# Minibinder mutations at a tryptophan-bearing site on RanGAP

A tryptophan near the N-terminus, with its broad indole ring, is the most distinctive residue of the site examined here. The target was a Ran GTPase-activating protein (RanGAP) from Fuerstiella marisgermanici, possibly a single domain of it, and the binder was a 71-residue minibinder. All structures and effects on binding were predicted by computation, and none was measured at the bench.

Target sequence: MRWPWGEGGLNCVQAMPALEMLYLDNSQISDESFSEFAANCSSSNPKLSAVFLENCAITDASKAALLQLVQHPSMSKLRLTGTKISRAVFEELFAAAPELSFSYGIGGGAEE

Starting binder sequence: SPKFVVNLGEGKPPEVEPWSEEDYRENYSRDALRFLRENARRNLEIARREGDEEAARKLRRRIEILERLLR

In silico complex, binder last:
């Protein structure tokens, strides 16, 4: 991704009240940038229903942000395959929002 | 099917219906429109580099709409 992630690229999403799906697959989003997005998304993006984070390097440090995201009223889908989220954190997310459509799985060894 | 999709990743985004000028005007601030224009320009560069003429044509049309809204 050439868009300036560390320069507030994800913050521009806060100005998109009609946003329904956000694709971040294979991006270099940090736990810090993701946390800032998650903290604002329920108010800034009330229609957001799907977030795709496949093969992103977010870690268990994003647990609180992920818990905020799965509790977003419109959220229906969260794709986490290939992230660095542990099974324990994923199980907490599933327990908090068992009706969401999740993906989760190990992508580590095949760093494609 | 979702209508307002943004791809900030490095993968191919799903196909979405074209946004009308009114859709943009009603749902996005000028700062968001500037961001979307730059994002579309970035994706156009990628499409041209990869020889994807259909994606390039769609992205040029999207950029034209955004430029009109930003005048």
């Amino acid at each position: 991704m050439r868009w300036p992630w560390g320069e507030g690229g994800l913050n521009c999403v806060q100005a998109m009240p009609a946003l329904e799906m956000l694709y971040l697959d294979n991006s270099q989003i940090s736990d810090e940038s993701f946390s800032e997005f998650a903290a604002n998304c329920s108010s800034s993006n009330p229609k957001l229903s799907a977030v795709f984070l496949e093969n992103c390097a977010i870690t268990d440090a994003s647990k609180a942000a992920l818990l905020q995201l799965v509790q977003h009223p419109s959220m229906s889908k969260l794709r986490l395959t290939g992230t660095k989220i542990s099974r324990a954190v994923f199980e907490e997310l599933f327990a908090a929002a068992p009706e969401l459509s999740f993906s989760y799985g190990i992508g580590g060894g095949a760093e494609e | 099917s979702p209508k307002f999709v943004v791809n900030l990743g490095e993968g191919k985004p799903p196909e979405v219906e074209p946004w009308s000028e009114e859709d943009y005007r009603e749902n996005y601030s000028r700062d968001a429109l500037r961001f979307l224009r730059e994002n579309a320009r970035r994706n156009l560069e990628i499409a041209r580099r990869e020889g994807d003429e259909e994606a390039a044509r769609k992205l040029r049309r999207r950029i034209e709409i955004l430029e009109r809204l930003l005048r």

Each design was made from, and compared with, the best design up to that point, called the parent. Mutations always refer to the binder. The starting binder, which served as the first parent, could not be placed on the target with confidence.

## The N-terminal segment and second helix

The first design, Glu10Asp/Pro14Ala, shortened an acidic side chain and removed a rigid proline, both in a loop with no assignable contacts. Predicted binding was reduced. The pose remained uncertain, so the contacts offered no explanation.

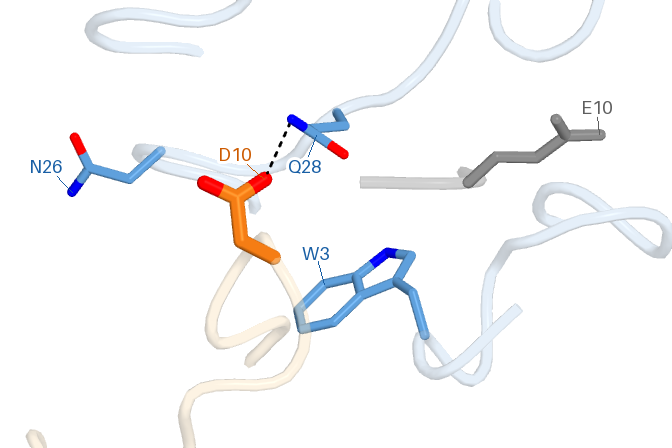
Glu10Asp with target Trp3, Asn26 and Gln28, the old binder overlaid on the new pose; close-ups show old side chains in gray, new ones in orange and target residues in blue. These views use one predicted model apiece and draw its polar contacts as dashes; the discussion ignores those that don't recur across predictions.

Val6Tyr/Gly9Trp/Asn27Phe put aromatic rings in the binder's strand and at two loop positions, none with a known partner. The combination was predicted to be harmful. The added nonpolar surface did not produce a reliable placement.

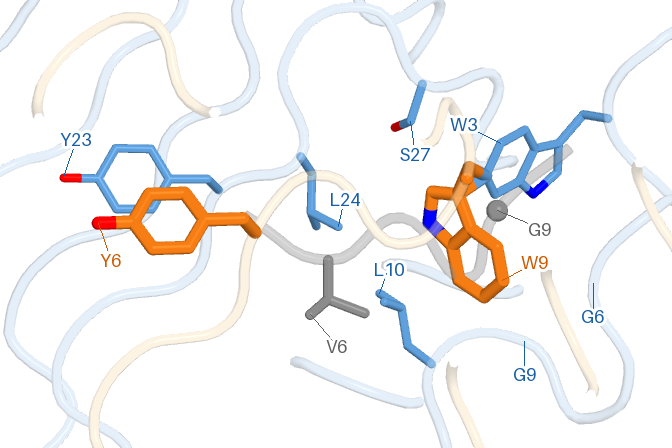
Gly9Trp and Val6Tyr with target Trp3, Tyr23 and Leu24, the old binder overlaid on the new pose.

Pro14Val/Ser29Glu/Ala32Phe altered two loop residues and enlarged a small side chain in the second helix, again with no contacts known beforehand. It was predicted to destabilize the complex, and the binder's position stayed unresolved.

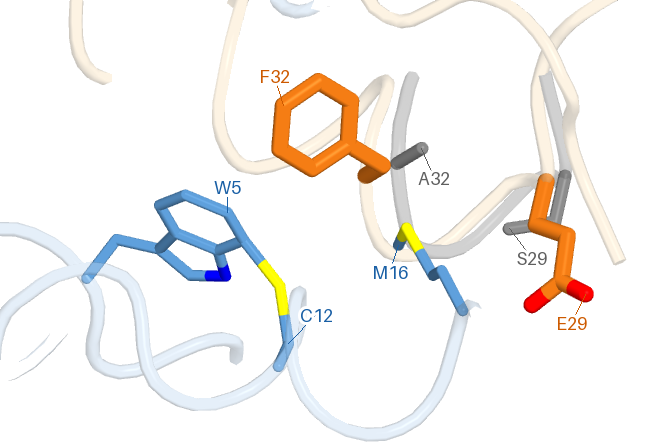
Ala32Phe and Ser29Glu with target Trp5, Cys12 and Met16, the old binder overlaid on the new pose.

In Pro2Leu/Leu8Met/Arg42Glu, two loop substitutions accompanied a charge reversal in the second helix. The original residues had no defined partners. Predicted binding fell, and no dependable pose emerged to show why.

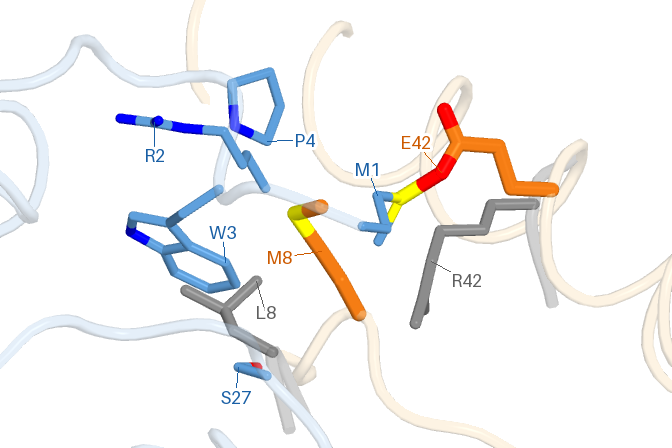
Leu8Met and Arg42Glu with target Arg2, Trp3 and Pro4, the old binder overlaid on the new pose.

Phe4His/Leu8Val/Pro14Met made one side chain flanking the strand more polar, shortened another and replaced the loop proline, all without established contacts. This design was predicted to be harmful. Its placement was also uncertain, and the starting binder remained the parent.

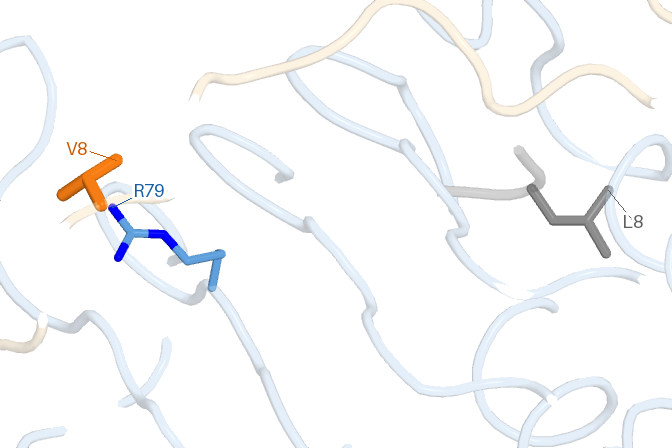
Leu8Val with target Arg79, the old binder overlaid on the new pose.

## The first two helices and their connecting loop

Asn27Val/Tyr28Ser/Phe35Met removed aromatic rings from the connecting loop and second helix and made position 27 nonpolar. None of the old residues had a reliable contact. Predicted binding was improved, and the design became the parent.

The binder now had a defined pose. Val27 grazed target Ala15 and Met16, Ser28 formed a backbone-to-backbone hydrogen bond with target Ala15, and Met35 lay against target Trp5, Gly9 and Cys12. Smaller or more flexible side chains may have let the binder approach the target's short helix more closely, although no single mutation could be credited.

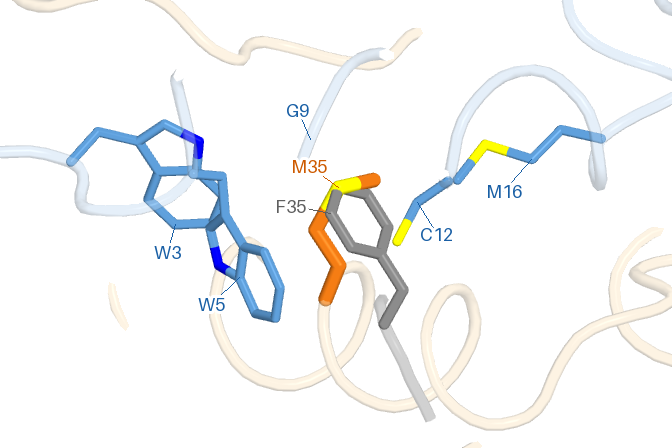
Phe35Met with target Trp5, Gly9, Cys12 and Met16.

Asp23Ala/Glu26Lys/Asn39Met came next. In the first helix, Asp23 had rested on target Ala18 and Glu26 had brushed target Ala15 and Pro17, while Asn39 in the second helix had no steady partner. The mutations were predicted to stabilize the complex greatly and were carried forward.

Met39 packed against target Trp5, and Ala23 only just reached target Ala18. Lys26 sat near the like-charged target Lys47, and binder Lys3 lost its contact with target Glu20. Covering the indole with a flexible, nonpolar methionine was a plausible source of the gain, as was removing acidic groups from beside a nonpolar target loop.

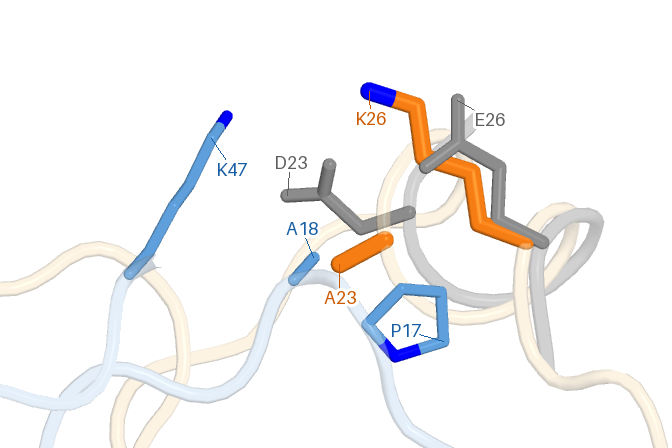
Glu26Lys and Asp23Ala with target Pro17, Ala18 and Lys47.

## The strand and the loop that follows it

Glu10Gly/Pro18Gly introduced two loop glycines. Glu10 had touched target Asn26 and shared a backbone hydrogen bond with target Asp25, whereas Pro18 had no lasting contact. The pair was predicted to be helpful, giving a new parent.

Gly10 kept the hydrogen bond but not the packing, and Gly18 remained unengaged. Elsewhere, binder Lys3 returned to target Glu20 and binder Phe4 gained a backbone hydrogen bond to it. A more flexible loop may have allowed the strand to settle, and losing a negative charge near target Asp25 may also have helped.

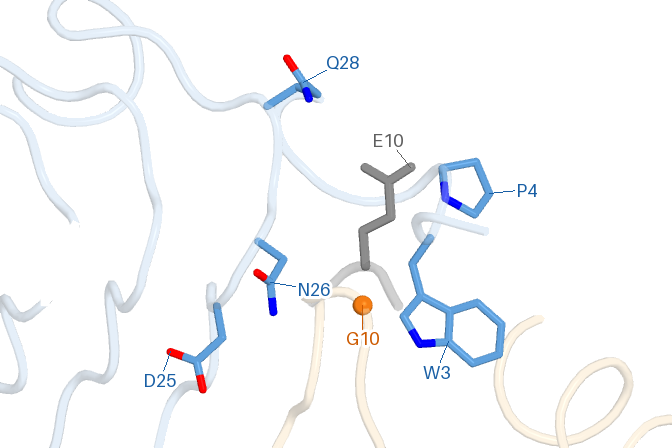
Glu10Gly with target Asp25, Asn26 and Gln28.

Leu8Ile/Ala32Gly/Leu36Ala changed three nonpolar contacts. Leu8 had nestled among target Trp5, Gly9, Leu10, Leu22 and Leu24, with its backbone bonded to target Tyr23. Ala32 had touched target Cys12, and Leu36 target Met16. Predicted binding was sharply reduced, and the binder could no longer be placed reliably. Trimming the helix side chains probably removed useful packing, while isoleucine, which branches next to the backbone, may have fitted the leucine pocket poorly.

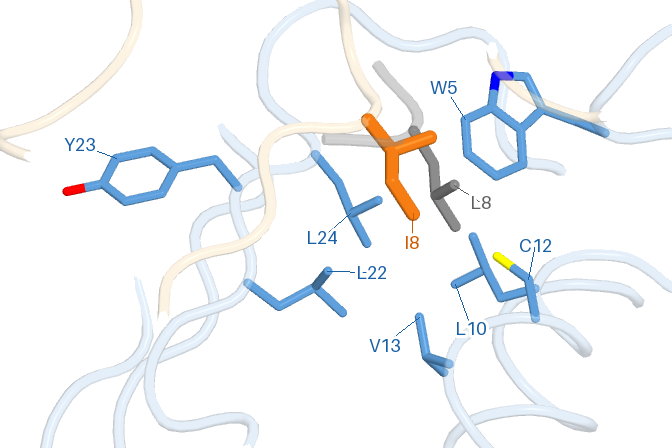
Leu8Ile with target Trp5, Leu10, Leu22 and Leu24.

Pro2Lys/Leu8Met/Met35Leu altered the same pocket residue, a proline that grazed target Glu20, and the methionine lying on target Trp5, Gly9 and Cys12. The set was predicted to be very harmful. Lys2 and Leu35 kept their predecessors' partners, while Met8 retained the backbone bond but exchanged target Leu22 for Val13. Such modest changes did not explain the size of the loss, though they suggested that side-chain shape mattered as well as hydrophobicity.

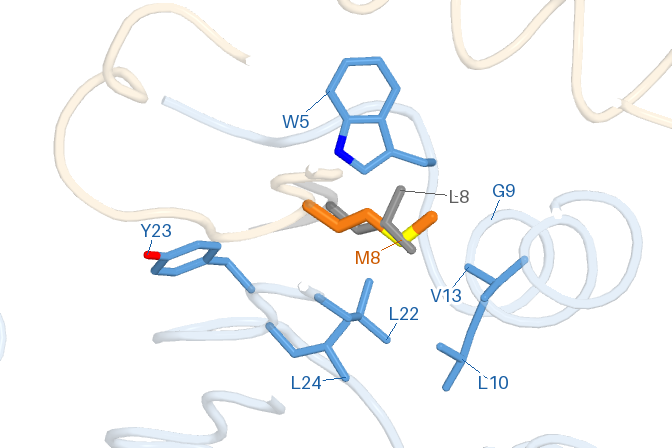
Leu8Met with target Trp5, Leu10, Val13 and Leu22.

Glu15Phe/Tyr24Phe/Arg62Ala removed polar groups from the loop, first helix and third helix, at positions without steady target contacts. Predicted binding was improved, and this design replaced the parent. The new residues formed no steady contacts either, so any effect was presumably indirect, perhaps through the binder's own fold.

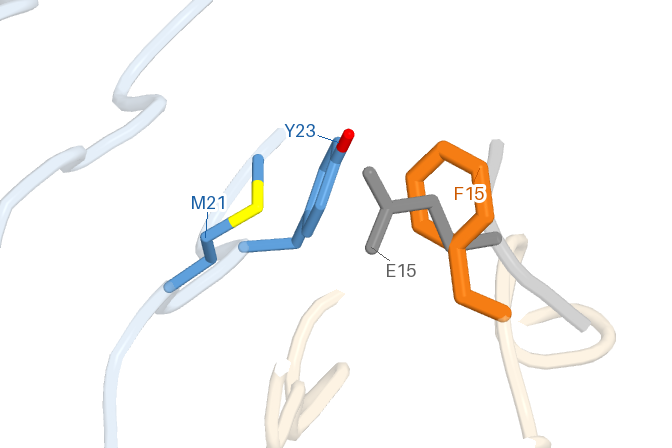
Glu15Phe with target Met21 and Tyr23.

## The helical face and its neighboring loops

Ser28Tyr/Met35Phe restored two starting residues. Ser28 had supplied the backbone bond to target Ala15, and Met35 had covered target Trp5, Gly9 and Cys12. The reversion was predicted to destabilize the complex severely.

Tyr28 leaned on target Met16 without that hydrogen bond, Phe35 did not reach target Gly9, and binder Val27 lost its packing on target Ala15. One or both rings probably held the binder away from the target helix. This agreed with the earlier gain on removing them, but did not separate their effects.

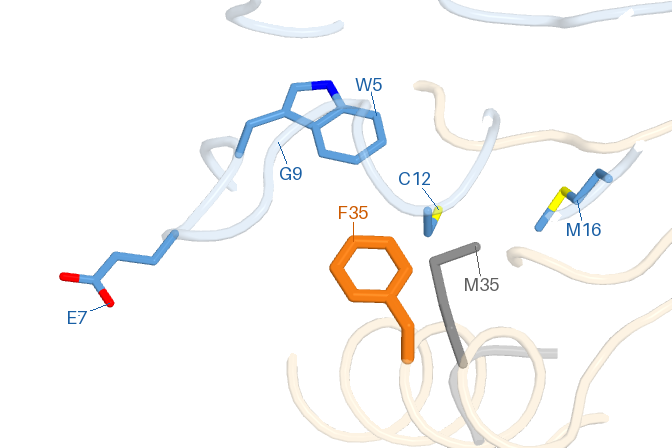
Met35Phe with target Trp5, Gly9, Cys12 and Met16.

Phe4Arg/Val27Thr/Glu38Asp affected three parts of the interface. Phe4 had packed against target Met16, Ala18 and Leu19, with backbone bonds to target Glu20 and Met21. Val27 had rested on target Ala15, and Glu38 on target Trp5. Predicted binding dropped steeply, and no trustworthy pose remained. Arginine and threonine brought polar groups to nonpolar surfaces, and the shorter aspartate may have fallen short of the indole. Any of these could have contributed.

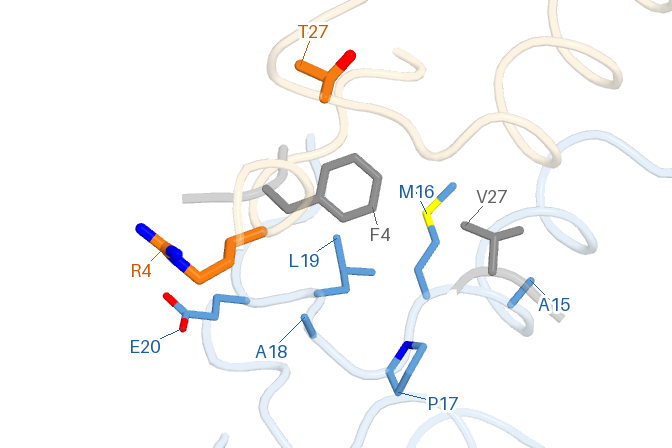
Phe4Arg and Val27Thr with target Ala15, Met16, Ala18 and Leu19.

In Pro2Asn/Asn7Thr/Ala23Tyr, the replaced strand asparagine had lain against target Tyr23, while the proline and alanine had lightly touched target Glu20 and Ala18, respectively. The design was predicted to be strongly harmful. Asn2 and Thr7 kept the same partners, and binder Tyr23 packed more fully on target Ala18, but binder Val27 lost target Ala15. The large ring may have pried the neighboring loop away.

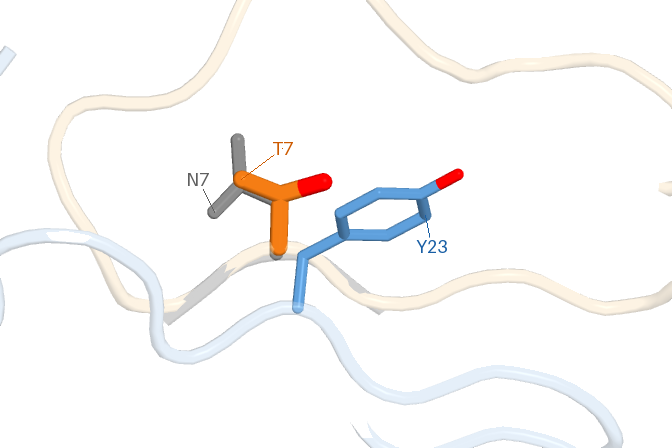
Asn7Thr with target Tyr23.

## The strand and its flanking residues

Val6Ile/Leu8Phe/Glu38Trp enlarged three side chains. Val6 had packed on target Leu19 and Leu22 and paired with the backbone of target Met21 and Tyr23. Leu8 had filled its pocket, and Glu38 had bordered target Trp5. Predicted binding was greatly reduced.

The binder shifted, with Ile6 meeting target Trp3 and Leu22, Phe8 moving to target Met16 and Leu19, and Trp38 touching target Met1, Trp3 and Pro4. Binder positions 6, 8 and 9 lost their backbone bonds, and Met39 left target Trp5. The added bulk apparently could not be accommodated with the strands paired.

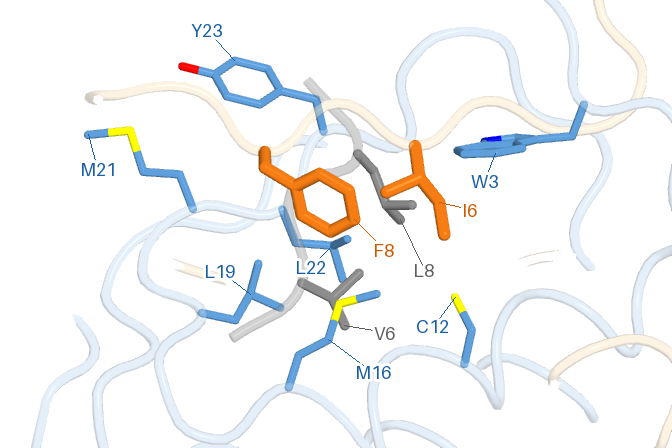
Leu8Phe and Val6Ile with target Trp3, Met16, Leu19 and Leu22, the old binder overlaid on the new pose.

Phe4Trp/Lys26Glu/Leu36Val changed the ring lying on target Met16, Ala18 and Leu19, the lysine touching target Pro17 near Lys47, and the leucine on target Met16. A large destabilization of the complex was predicted.

Trp4 preserved the phenylalanine's contacts, but Glu26 only skimmed target Ala15, Pro17 and Ala18, Val36 scarcely reached target Met16, and binder Leu8 lost target Leu10. Looser packing probably outweighed any benefit from removing the like-charge pairing.

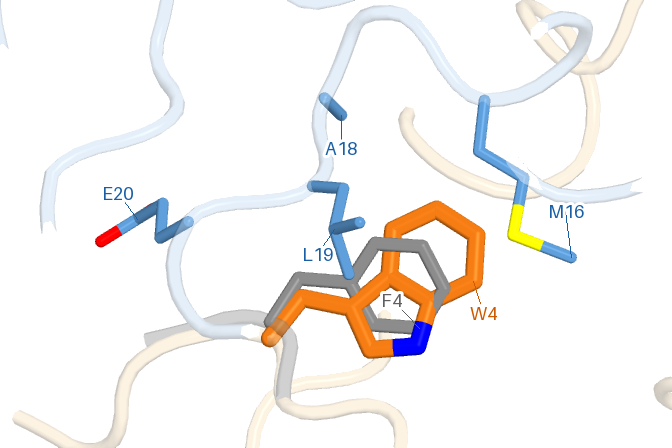
Phe4Trp with target Met16, Ala18, Leu19 and Glu20.

Leu8Ile/Ser29Lys combined an isomer of the pocket leucine with replacement of a loop serine that had brushed target Ala15. It was predicted to be highly harmful, and the pose became indeterminate. Both designs carrying Ile8 lost their placement, which pointed to a poor fit for isoleucine, although it was never tested alone.

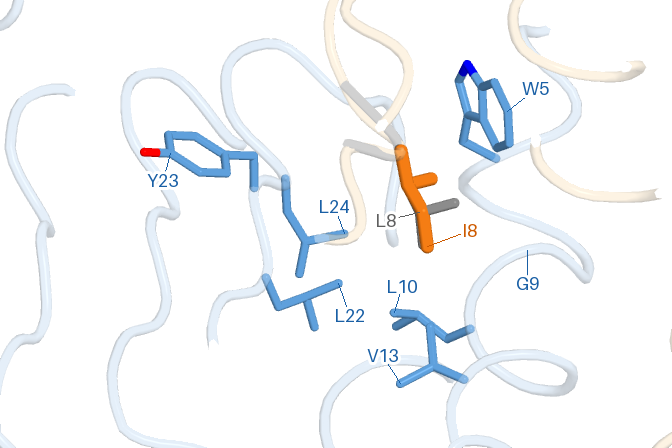
Leu8Ile with target Trp5, Leu10, Leu22 and Leu24.

Val5Phe/Pro14Val replaced a strand valine that had sat against target Met21 and Tyr23, along with a proline lacking steady contacts. Predicted binding was much reduced.

Neither new residue engaged the target, and the pose shifted. Binder Lys3 left target Glu20 and Met21, and Phe4 left target Met16. New contacts from binder Ala23 to target Ala15 and from Ser28 to target Asn11 and Gln14 did not compensate. Valine favors strands and may have fitted between its partners better than a ring, though the proline could also have been shaping the loop.

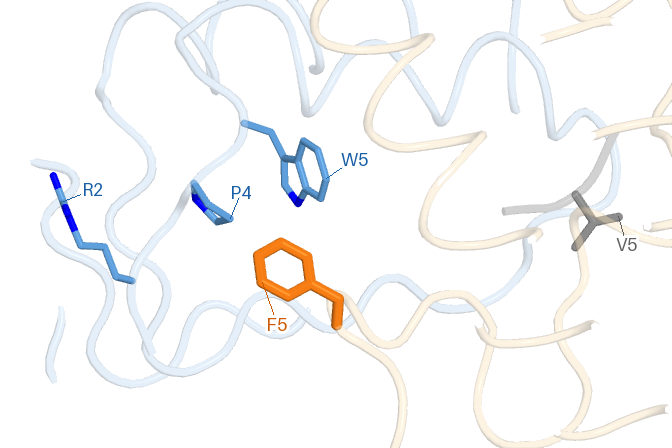
Val5Phe with target Arg2, Pro4 and Trp5, the old binder overlaid on the new pose.

Phe4Tyr/Glu38Asp added a hydroxyl to the ring on target Met16, Ala18 and Leu19 and shortened the side chain against target Trp5. These mutations were predicted to destabilize the complex markedly, and the binder had no dependable placement. Both Asp38 designs lost their pose, but both also made position 4 more polar, so either change could have been responsible.

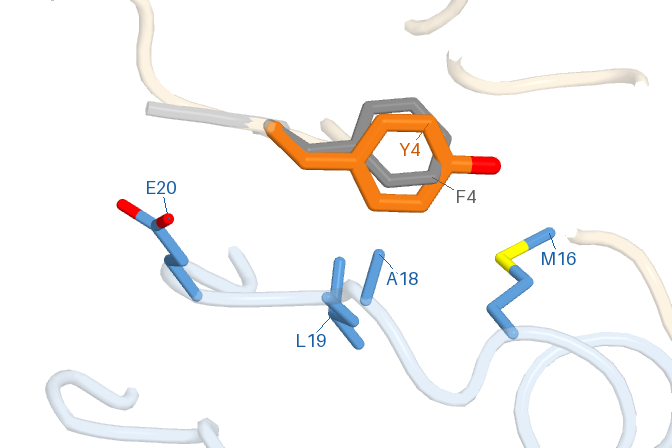
Phe4Tyr with target Met16, Ala18, Leu19 and Glu20.

## The interface as a whole

The best design was the one produced by Glu15Phe/Tyr24Phe/Arg62Ala, which also carried Asn27Val/Tyr28Ser/Phe35Met, Asp23Ala/Glu26Lys/Asn39Met and Glu10Gly/Pro18Gly. Its predicted binding was greatly improved over the starting binder, and its interface was modelled with confidence.

Final binder sequence: SPKFVVNLGGGKPPFVEGWSEEAFRKVSSRDALRMLREMARRNLEIARREGDEEAARKLRRAIEILERLLR

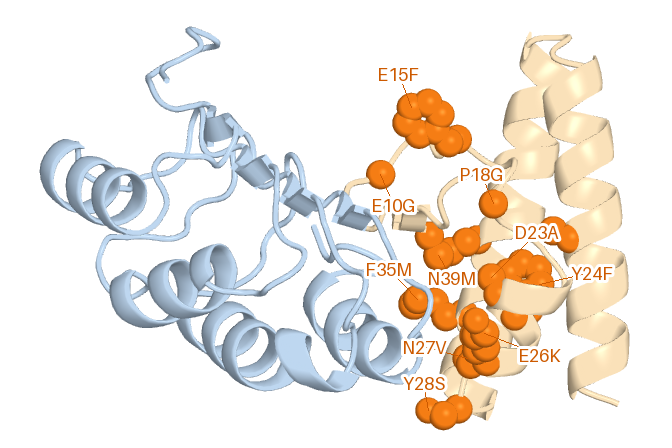
The final complex, with the target in pale blue, the binder in pale orange and side chains that differ from the start as orange spheres.

The predictions favored a binder that paired its backbone with the target's edge from Glu20 to Tyr23, through binder Phe4, Val6, Leu8 and Gly9. Along this segment, they favored phenylalanine at position 4 for the patch at target Met16, Ala18 and Leu19, compact valines at 5 and 6, and leucine at 8 for the pocket lined by target Trp5, Leu10, Leu22 and Leu24.

On the helical face, the preferred arrangement covered target Trp5 with long, flexible side chains: Met35 and Met39, joined by Glu38 and Arg42. Binder Ala32 met target Cys12, and Leu36 reached target Met16. Small residues at 27 and 28 allowed packing and a backbone bond at target Ala15, while Lys26 on target Pro17 was tolerated despite the nearby positive charge.

The predictions disfavored designs with aromatic bulk at binder positions 5, 6, 8, 23, 28 or 35, replacements for Phe4 or Leu8, or shorter side chains at 32, 36 or 38. Because every design carried several mutations, these preferences were inferred from combinations and were not established for any position alone.